# Side-chain replacements in a minibinder for 5-carboxymethyl-2-hydroxymuconate isomerase

The starting design was a helical minibinder of 88 residues, modelled with helices 1, 3 and 4 against a loop-rich patch of 5-carboxymethyl-2-hydroxymuconate isomerase from Vibrionaceae. All structures and outcomes here came from computation, with no affinities measured.

Target: MPNLVMEYSDALEGRLNIHSVLQDMHQIMIDSELFECNSIRSRTLRTHLWLIGESEDQHNFIHVSIELLEGRNNEQKKALSESIFQLLVDQASWVGSLSVNVREMDKECFHKQCNL

Starting binder: SFSSLSEEEKKKEADKRLDEAIELYGEDHPDEEEVKEKIEEAVELYSDEQIADLFDLAVSNFKDAKERKDPYAIEQAFKFLVIASLVR

Modelled complex:
Amino acid sequence: MPNLVMEYSDALEGRLNIHSVLQDMHQIMIDSELFECNSIRSRTLRTHLWLIGESEDQHNFIHVSIELLEGRNNEQKKALSESIFQLLVDQASWVGSLSVNVREMDKECFHKQCNL
Amino acid sequence: SFSSLSEEEKKKEADKRLDEAIELYGEDHPDEEEVKEKIEEAVELYSDEQIADLFDLAVSNFKDAKERKDPYAIEQAFKFLVIASLVR
Repeated sequence: MPNLVMEYSDALEGRLNIHSVLQDMHQIMIDSELFECNSIRSRTLRTHLWLIGESEDQHNFIHVSIELLEGRNNEQKKALSESIFQLLVDQASWVGSLSVNVREMDKECFHKQCNL
Repeated sequence: SFSSLSEEEKKKEADKRLDEAIELYGEDHPDEEEVKEKIEEAVELYSDEQIADLFDLAVSNFKDAKERKDPYAIEQAFKFLVIASLVR
């Protein structure tokens, strides 16, 4: 079950359509064909307090974390992260800090219930 | 110098100034001259087509925030709409 979490500085709200960006990232997860569509979960976390480096100017950020079950190869994970990162560059190029990370979940430690 | 920037770099720099203008406008006691200065810098960097797209985006973002009934997003999208109206 992949989980996508988009963390962002709240100063971006309204300037960037956070809802639309999340929907586009969710569609990238679907279009990757790596997952059963009903298993994909995507959400945002709006962040009120943040620090970036030592800058006196307050920079904004977007950080996308993708958790997926083990079993995908590095090429698949890299392609997914590159697609998500390109979307961020296309939609939010002025944002000072953009990052995407993909990490694997241990199958033996993962539990779910799906009553959709 | 802005004259040496690619089109992509110009857009990135314009978006930065716009974001700064929105942030300054949202302060309790905004410095109107500083807001105006950031707007003028952004206008110099944007193309006419990008300026038109910016206003359409601001309207769309405001409508979406209202449909989602997110008070914080509504307030922030309104600030963007105001600044985008001044850029036109």

The binder's Asp15, Leu18, Ile22 and Phe80 surrounded the target's Arg15, while binder Asn61 hydrogen-bonded to the target backbone there. Further along, the binder's Asp64 and Arg68 met target His19, and its Tyr72, Ala73 and Gln76 lay against target Glu13.

Every replacement below was made in the binder, on the best design so far, which I call the reference.

## Around the target's Arg15 loop

K12Q/I22M/L54M/F80E was predicted to destabilize the complex severely, and the model could not place the binder reliably. Binder Lys12 had rested on target Ser93, Ile22 on target Arg15, and Phe80 on target Gly14 and Arg15, while Leu54 only grazed that arginine. Putting a carboxylate where an aromatic ring had covered the loop was plausibly costly, though any of the four could have contributed.

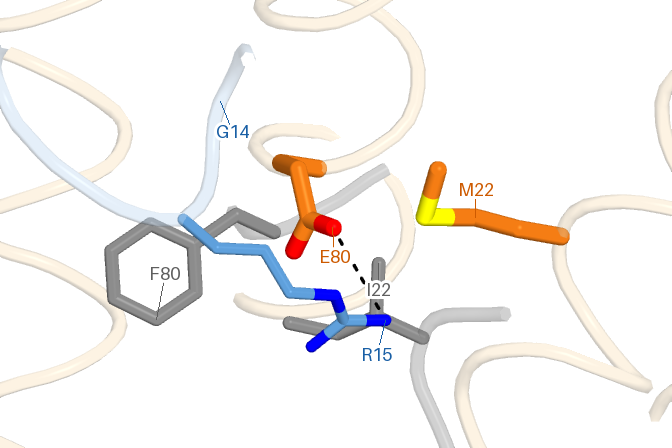
F80E and I22M beside target Gly14 and Arg15, with old side chains gray, new ones orange and target residues blue. Throughout, dashed lines are the polar contacts of just the one model drawn; the discussion ignores those that don't recur across predictions.

Under D19Q/Q76R, predicted affinity moved sharply upward, and this design became the reference. In helix 1, Asp19 had hydrogen-bonded to target Asn60. The longer Gln19 bonded instead to target Arg15 and the backbone of target Ala11, still packing on target Trp94, and binder Glu23 took over the Asn60 bond. In helix 4, Arg76 kept the packing on target Glu13 and added hydrogen bonds to the target backbone at Ala11 and Glu13. Long hydrogen-bond donors seemed to suit the exposed carbonyls here, but the gain belonged to the pair.

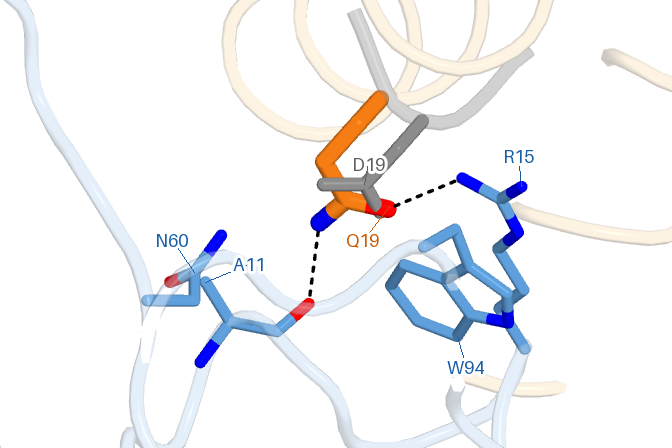
D19Q with target Ala11, Arg15, Asn60 and Trp94.

D15S/R68P greatly impaired predicted binding and left no dependable pose. Binder Asp15 had formed a salt bridge with target Arg15 and packed on target Trp94, and Arg68 had packed on and hydrogen-bonded to target His19. Serine cannot supply the charge, and proline may also have disturbed helix 3.

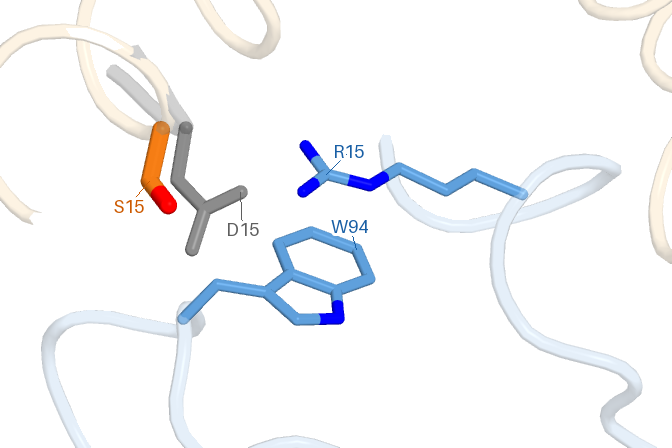
D15S laid onto the earlier pose, near target Arg15 and Trp94.

The modelled outcome of D15E/R76F was a much less stable complex, with the binder's position uncertain. Glutamate kept the charge at position 15 but lengthened its reach. Phenylalanine could not reproduce the bonds from binder Arg76 to the target backbone, which made it my likelier suspect.

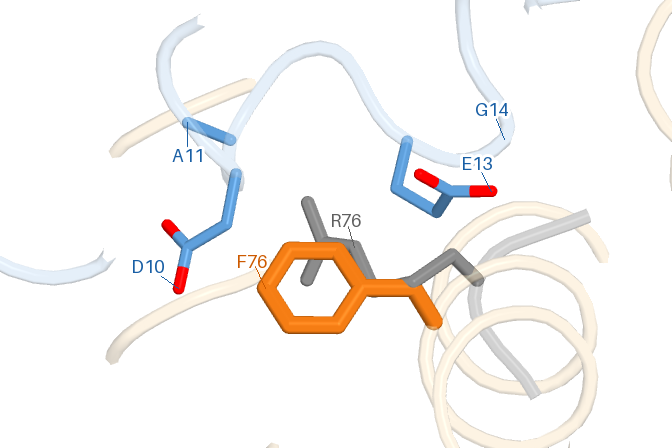
R76F with target Asp10, Ala11, Glu13 and Gly14.

With L18Y/R68Q, computed affinity fell steeply and no trustworthy arrangement emerged. Binder Leu18 had packed on target Arg15, where tyrosine may have been too bulky. Glutamine at 68 could still hydrogen-bond in principle, but offered less reach toward target His19.

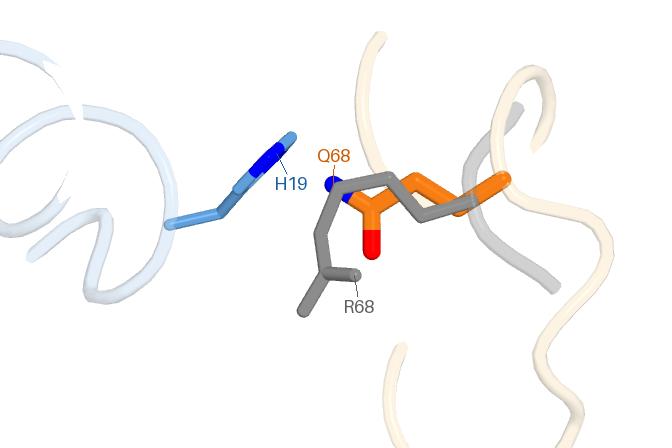
R68Q laid onto the earlier pose, beside target His19.

## The rim and the target's His19 side

Q50E/L57Q was worth a look because it improved predicted binding, and it became the reference. Both positions lay in helix 3. Binder residue 50 had no persistent target contact before or after, and residue 57 only brushed target Arg15 as either leucine or glutamine. The contacts did not explain the gain.

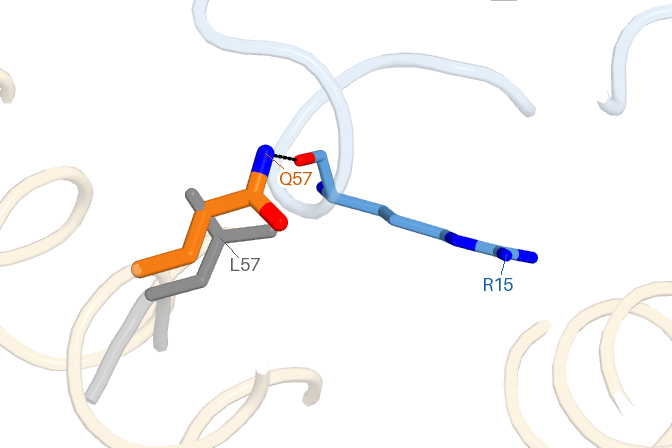
L57Q near target Arg15.

L18M/D70L strongly destabilized the modelled complex and shifted the pose. Binder Met18 lost leucine's packing on target Arg15. In the binder's loop, Leu70 packed on target Glu13, removing a like-charge clash with it but also a salt bridge to target Arg46. Binder Asp15 lost its bridge to target Arg15 too, and Gln19 its bond to the target backbone. New contacts with target Ser93 and Asn17 apparently did not compensate.

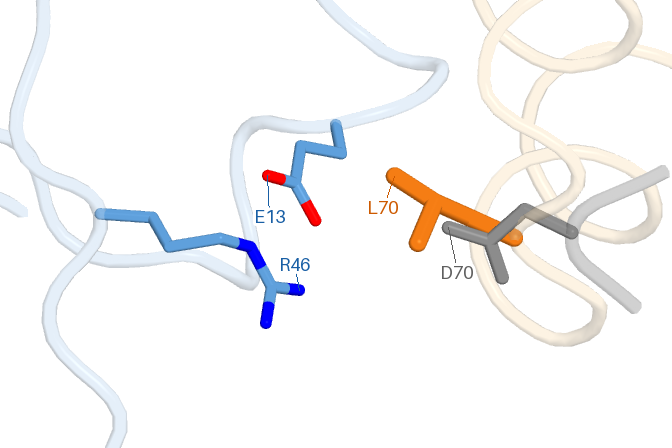
D70L with target Glu13 and Arg46, the old binder laid onto the new pose.

Under Y46S/R68V, expected affinity dropped a long way, and the model settled on no clear placement. Binder Tyr46, in a loop, had hardly reached target Arg15, whereas Arg68 had packed on target His19. Valine is short and a poor helix former, though losing the tyrosine could also have affected the binder's own fold.

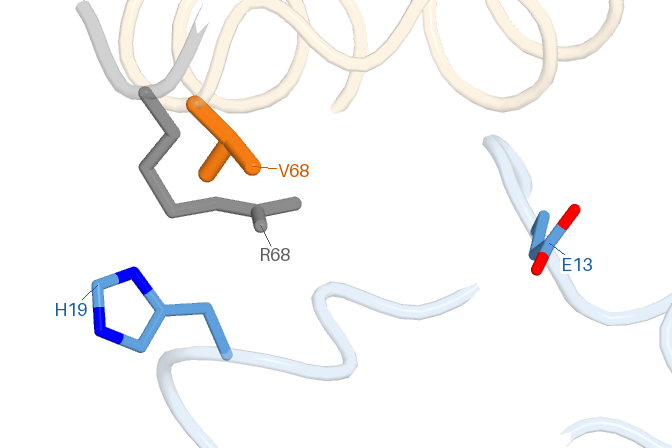
R68V with target Glu13 and His19.

L18W/D64Y/R68S/A77Q badly impaired computed binding, leaving the docking unresolved. It put large rings in place of binder Leu18, which lay on target Arg15, and Asp64, which hydrogen-bonded to target Asn17. It also shortened the side chain on target His19 and enlarged Ala77, just beside target Gly14. Crowding and lost contacts were both plausible causes.

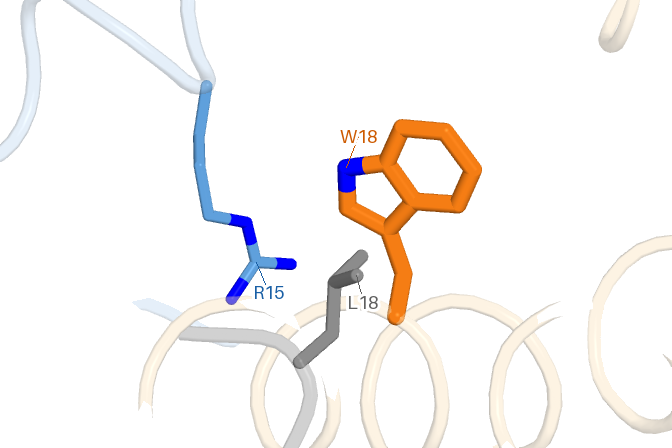
L18W beside target Arg15.

E23V/D64Q/R68M/F80Y gave a far less stable complex in the prediction, without a credible pose. Valine could not keep binder Glu23's hydrogen bond to target Asn60. The other replacements altered the binder's partners for target Asn17, His19 and the Gly14–Arg15 stretch, so even fairly conservative changes failed in this combination.

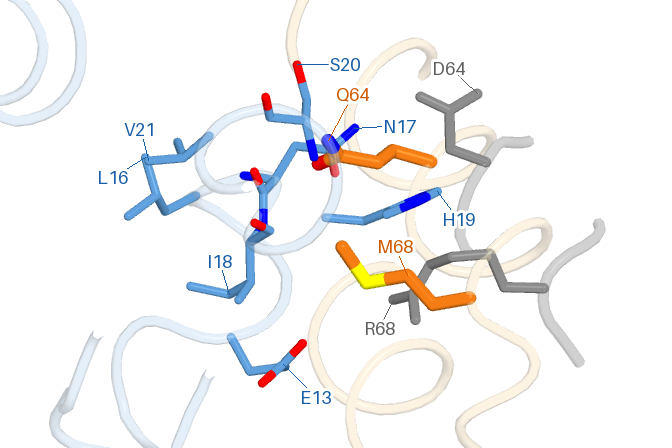
D64Q and R68M laid onto the earlier pose, with target Glu13 and the stretch from Leu16 to Val21.

## The target backbone from Asp10 to Asn17

Under N61D/R68M, predicted affinity moved far downward and the binding geometry became unreliable. In helix 3, Asn61 had hydrogen-bonded to the target backbone at Gly14 and Arg15 and packed on target Asn17. Aspartate has nearly the same shape but cannot donate to a carbonyl, which may have mattered. Methionine at 68 also changed the partner for target His19.

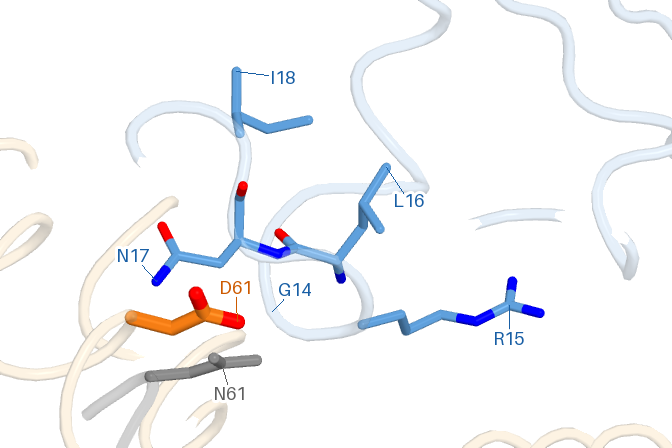
N61D with the target stretch from Gly14 to Ile18.

I22V/E23H/R76Y/A77D greatly impaired modelled binding, and no convincing complex formed. The smaller valine offered less packing for target Arg15, while histidine replaced the binder's partner for target Ala11 and Asn60. Tyrosine displaced the arginine that had bonded to the target backbone, and Asp77 brought a negative charge toward the loop carrying target Glu13. Their effects could not be separated.

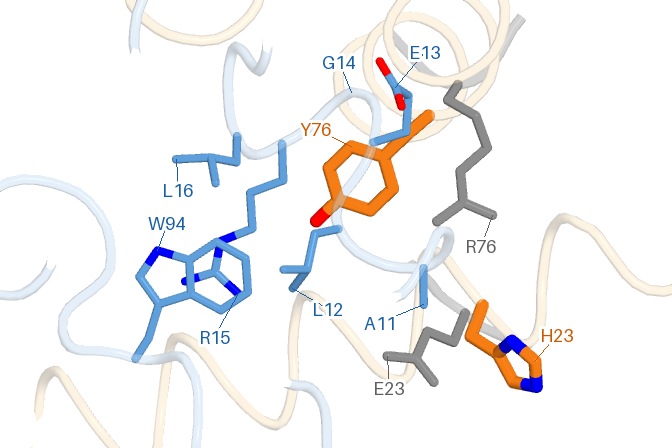
R76Y and E23H laid onto the earlier pose, with target Ala11 through Leu16 and Trp94.

The outcome of D15E/Q19D was a less stable predicted complex. Binder Glu15 kept the salt bridge to target Arg15 and the packing on target Trp94, but lost a backbone hydrogen bond with that arginine. Restoring Asp19 removed the bonds to target Ala11 and Arg15, and binder Glu23 lost hold of target Ala11 and Asn60. This suggested that length and hydrogen bonding mattered in helix 1, beyond simply offering acids to an arginine.

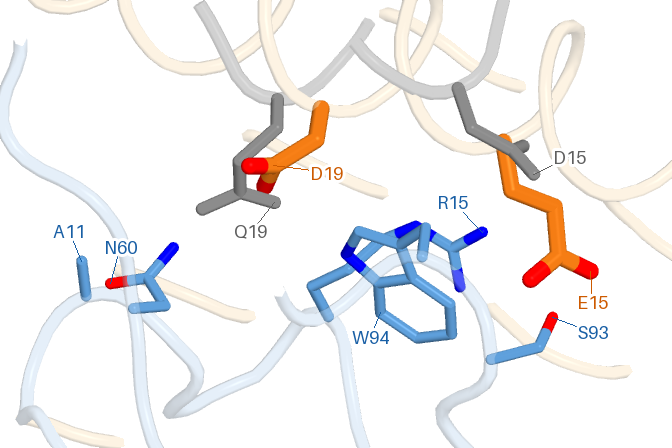
Q19D and D15E with target Ala11, Arg15, Asn60, Ser93 and Trp94.

With E23W/N61L/Y72W/A73K, computed affinity declined sharply and the pose was left in doubt. The binder gave up Glu23's bond to target Asn60 and Asn61's bonds to the target backbone. In helix 4, Tyr72 had bonded to the backbone of target Asp10 and packed on that residue and target Glu13 and Arg46. Lysine at 73 might have paired with target Glu13, but any benefit was invisible in this combination.

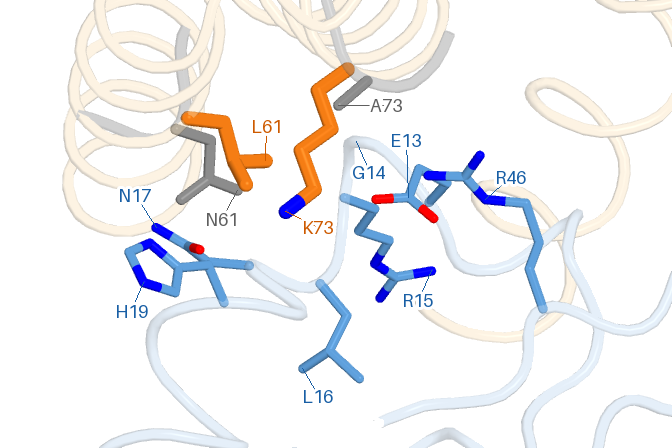
N61L and A73K laid onto the earlier pose, with target Glu13 through Asn17, His19 and Arg46.

## Helix 1 and its neighbors

S4N/G26I/K66L/V87L was worth a look because it improved expected binding, and it became the reference. None of these binder positions had been in sustained contact with the target, and afterward only Ile26 lightly touched it, at Ala11. Binder Arg76 moved its hydrogen bonding from the backbone of target Ala11 and Glu13 to that of target Asp10. Replacing a helical glycine may have steadied helix 1, but the contacts offered no clear explanation.

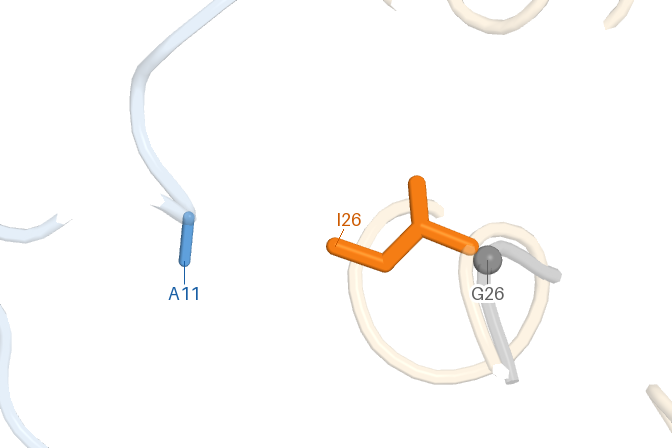
G26I near target Ala11.

K11S/L18Q/Q19A/R68V heavily destabilized the predicted complex. Binder Ser11 lost a faint contact with target Ser93, Gln18 only skimmed target Arg15, and Ala19 lost the bonds to target Ala11 and Arg15. Val68 still packed on target His19 but could not hydrogen-bond to it. Binder Asp15, Ile22 and Glu23 also lost packing, suggesting that helix 1 had loosened as a whole.

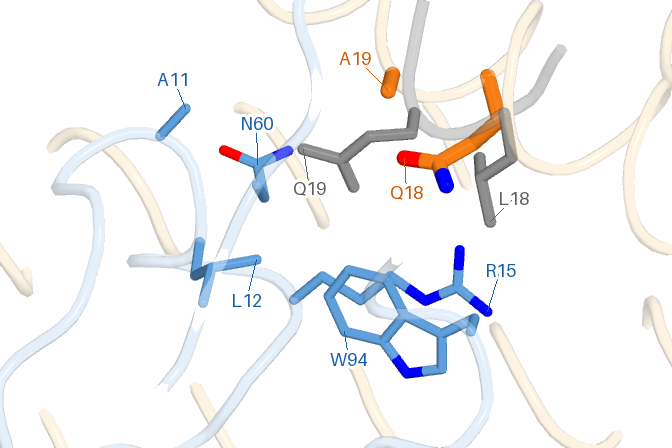
Q19A and L18Q with target Ala11, Leu12, Arg15, Asn60 and Trp94.

Under I26Y/N61A, modelled affinity moved steeply downward. Binder Tyr26 made only glancing contact with target Ala11 and Glu13. Ala61 still packed on target Asn17 but lost the bonds to the target backbone, and binder Gln19 and Glu23 lost their bonds to target Ala11 and Asn60, respectively. A new salt bridge from binder Arg68 to target Glu13 did not rescue the design.

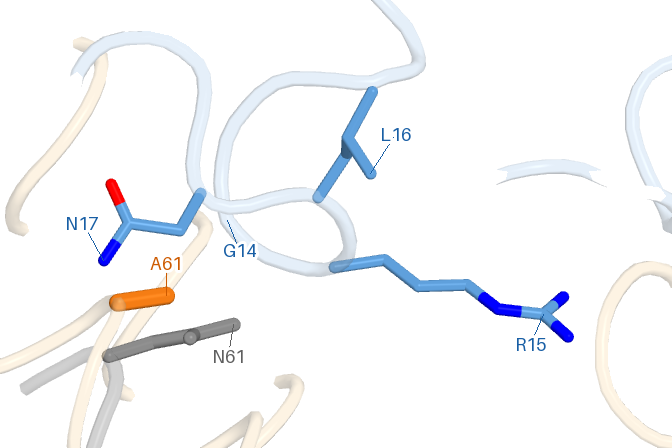
N61A with target Gly14, Arg15, Leu16 and Asn17.

D15N/I22F/Y72W/R76K impaired predicted binding. Binder Asn15 retained hydrogen bonds to target Arg15 but gave up the salt bridge. Phe22 extended its packing to target Glu13, and Trp72 to target Asp10. Lys76 stayed against target Glu13 without arginine's bond to the backbone of target Asp10. The added aromatic contact seemed a poor trade for those polar interactions.

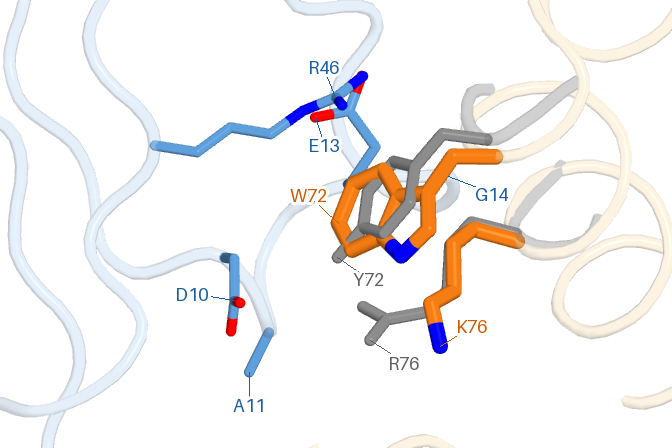
Y72W and R76K with target Asp10, Ala11, Glu13, Gly14 and Arg46.

## The whole interface

The best design overall carried S4N/D19Q/G26I/Q50E/L57Q/K66L/Q76R/V87L. Its predicted binding was far better than the starting design's, and its interface was modelled with confidence.

Final binder: SFSNLSEEEKKKEADKRLQEAIELYIEDHPDEEEVKEKIEEAVELYSDEEIADLFDQAVSNFKDALERKDPYAIERAFKFLVIASLLR

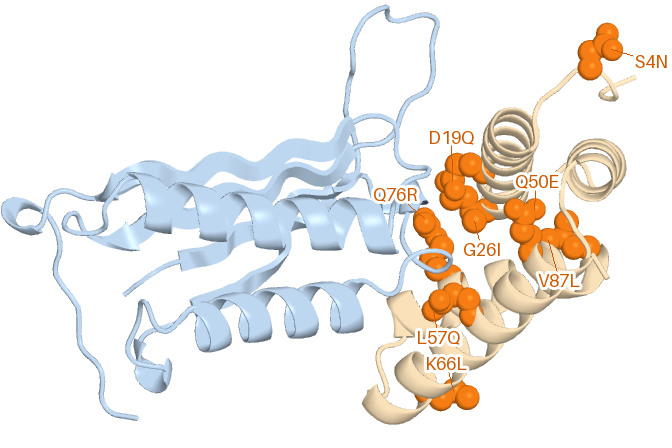
The final complex, with the target pale blue, the binder pale orange and side chains differing from the start as orange spheres.

The predictions favored a binder that enclosed target Arg15 and hydrogen-bonded to the backbone around it. That meant a short acid at binder position 15, aliphatic packing from Leu18 and Ile22, and an aromatic cover from Phe80. The target backbone was met by binder amides at 19 and 61 and an arginine at 76. Around these, binder Glu23 bonded to target Gln58 and Asn60, Asp64 to target Asn17 and His19, and Arg68 to target His19, while Tyr72 lay on target Glu13 and Arg46.

The predictions disfavored designs that removed the donors at binder positions 19, 61 or 76, replaced Leu18 or Arg68, or traded polar contacts for aromatic bulk. Every design changed several residues, so these were preferences inferred from combinations. The favored designs kept the central contacts, lengthened the polar reach toward the target loop, and otherwise changed only the interface's edge or positions outside it.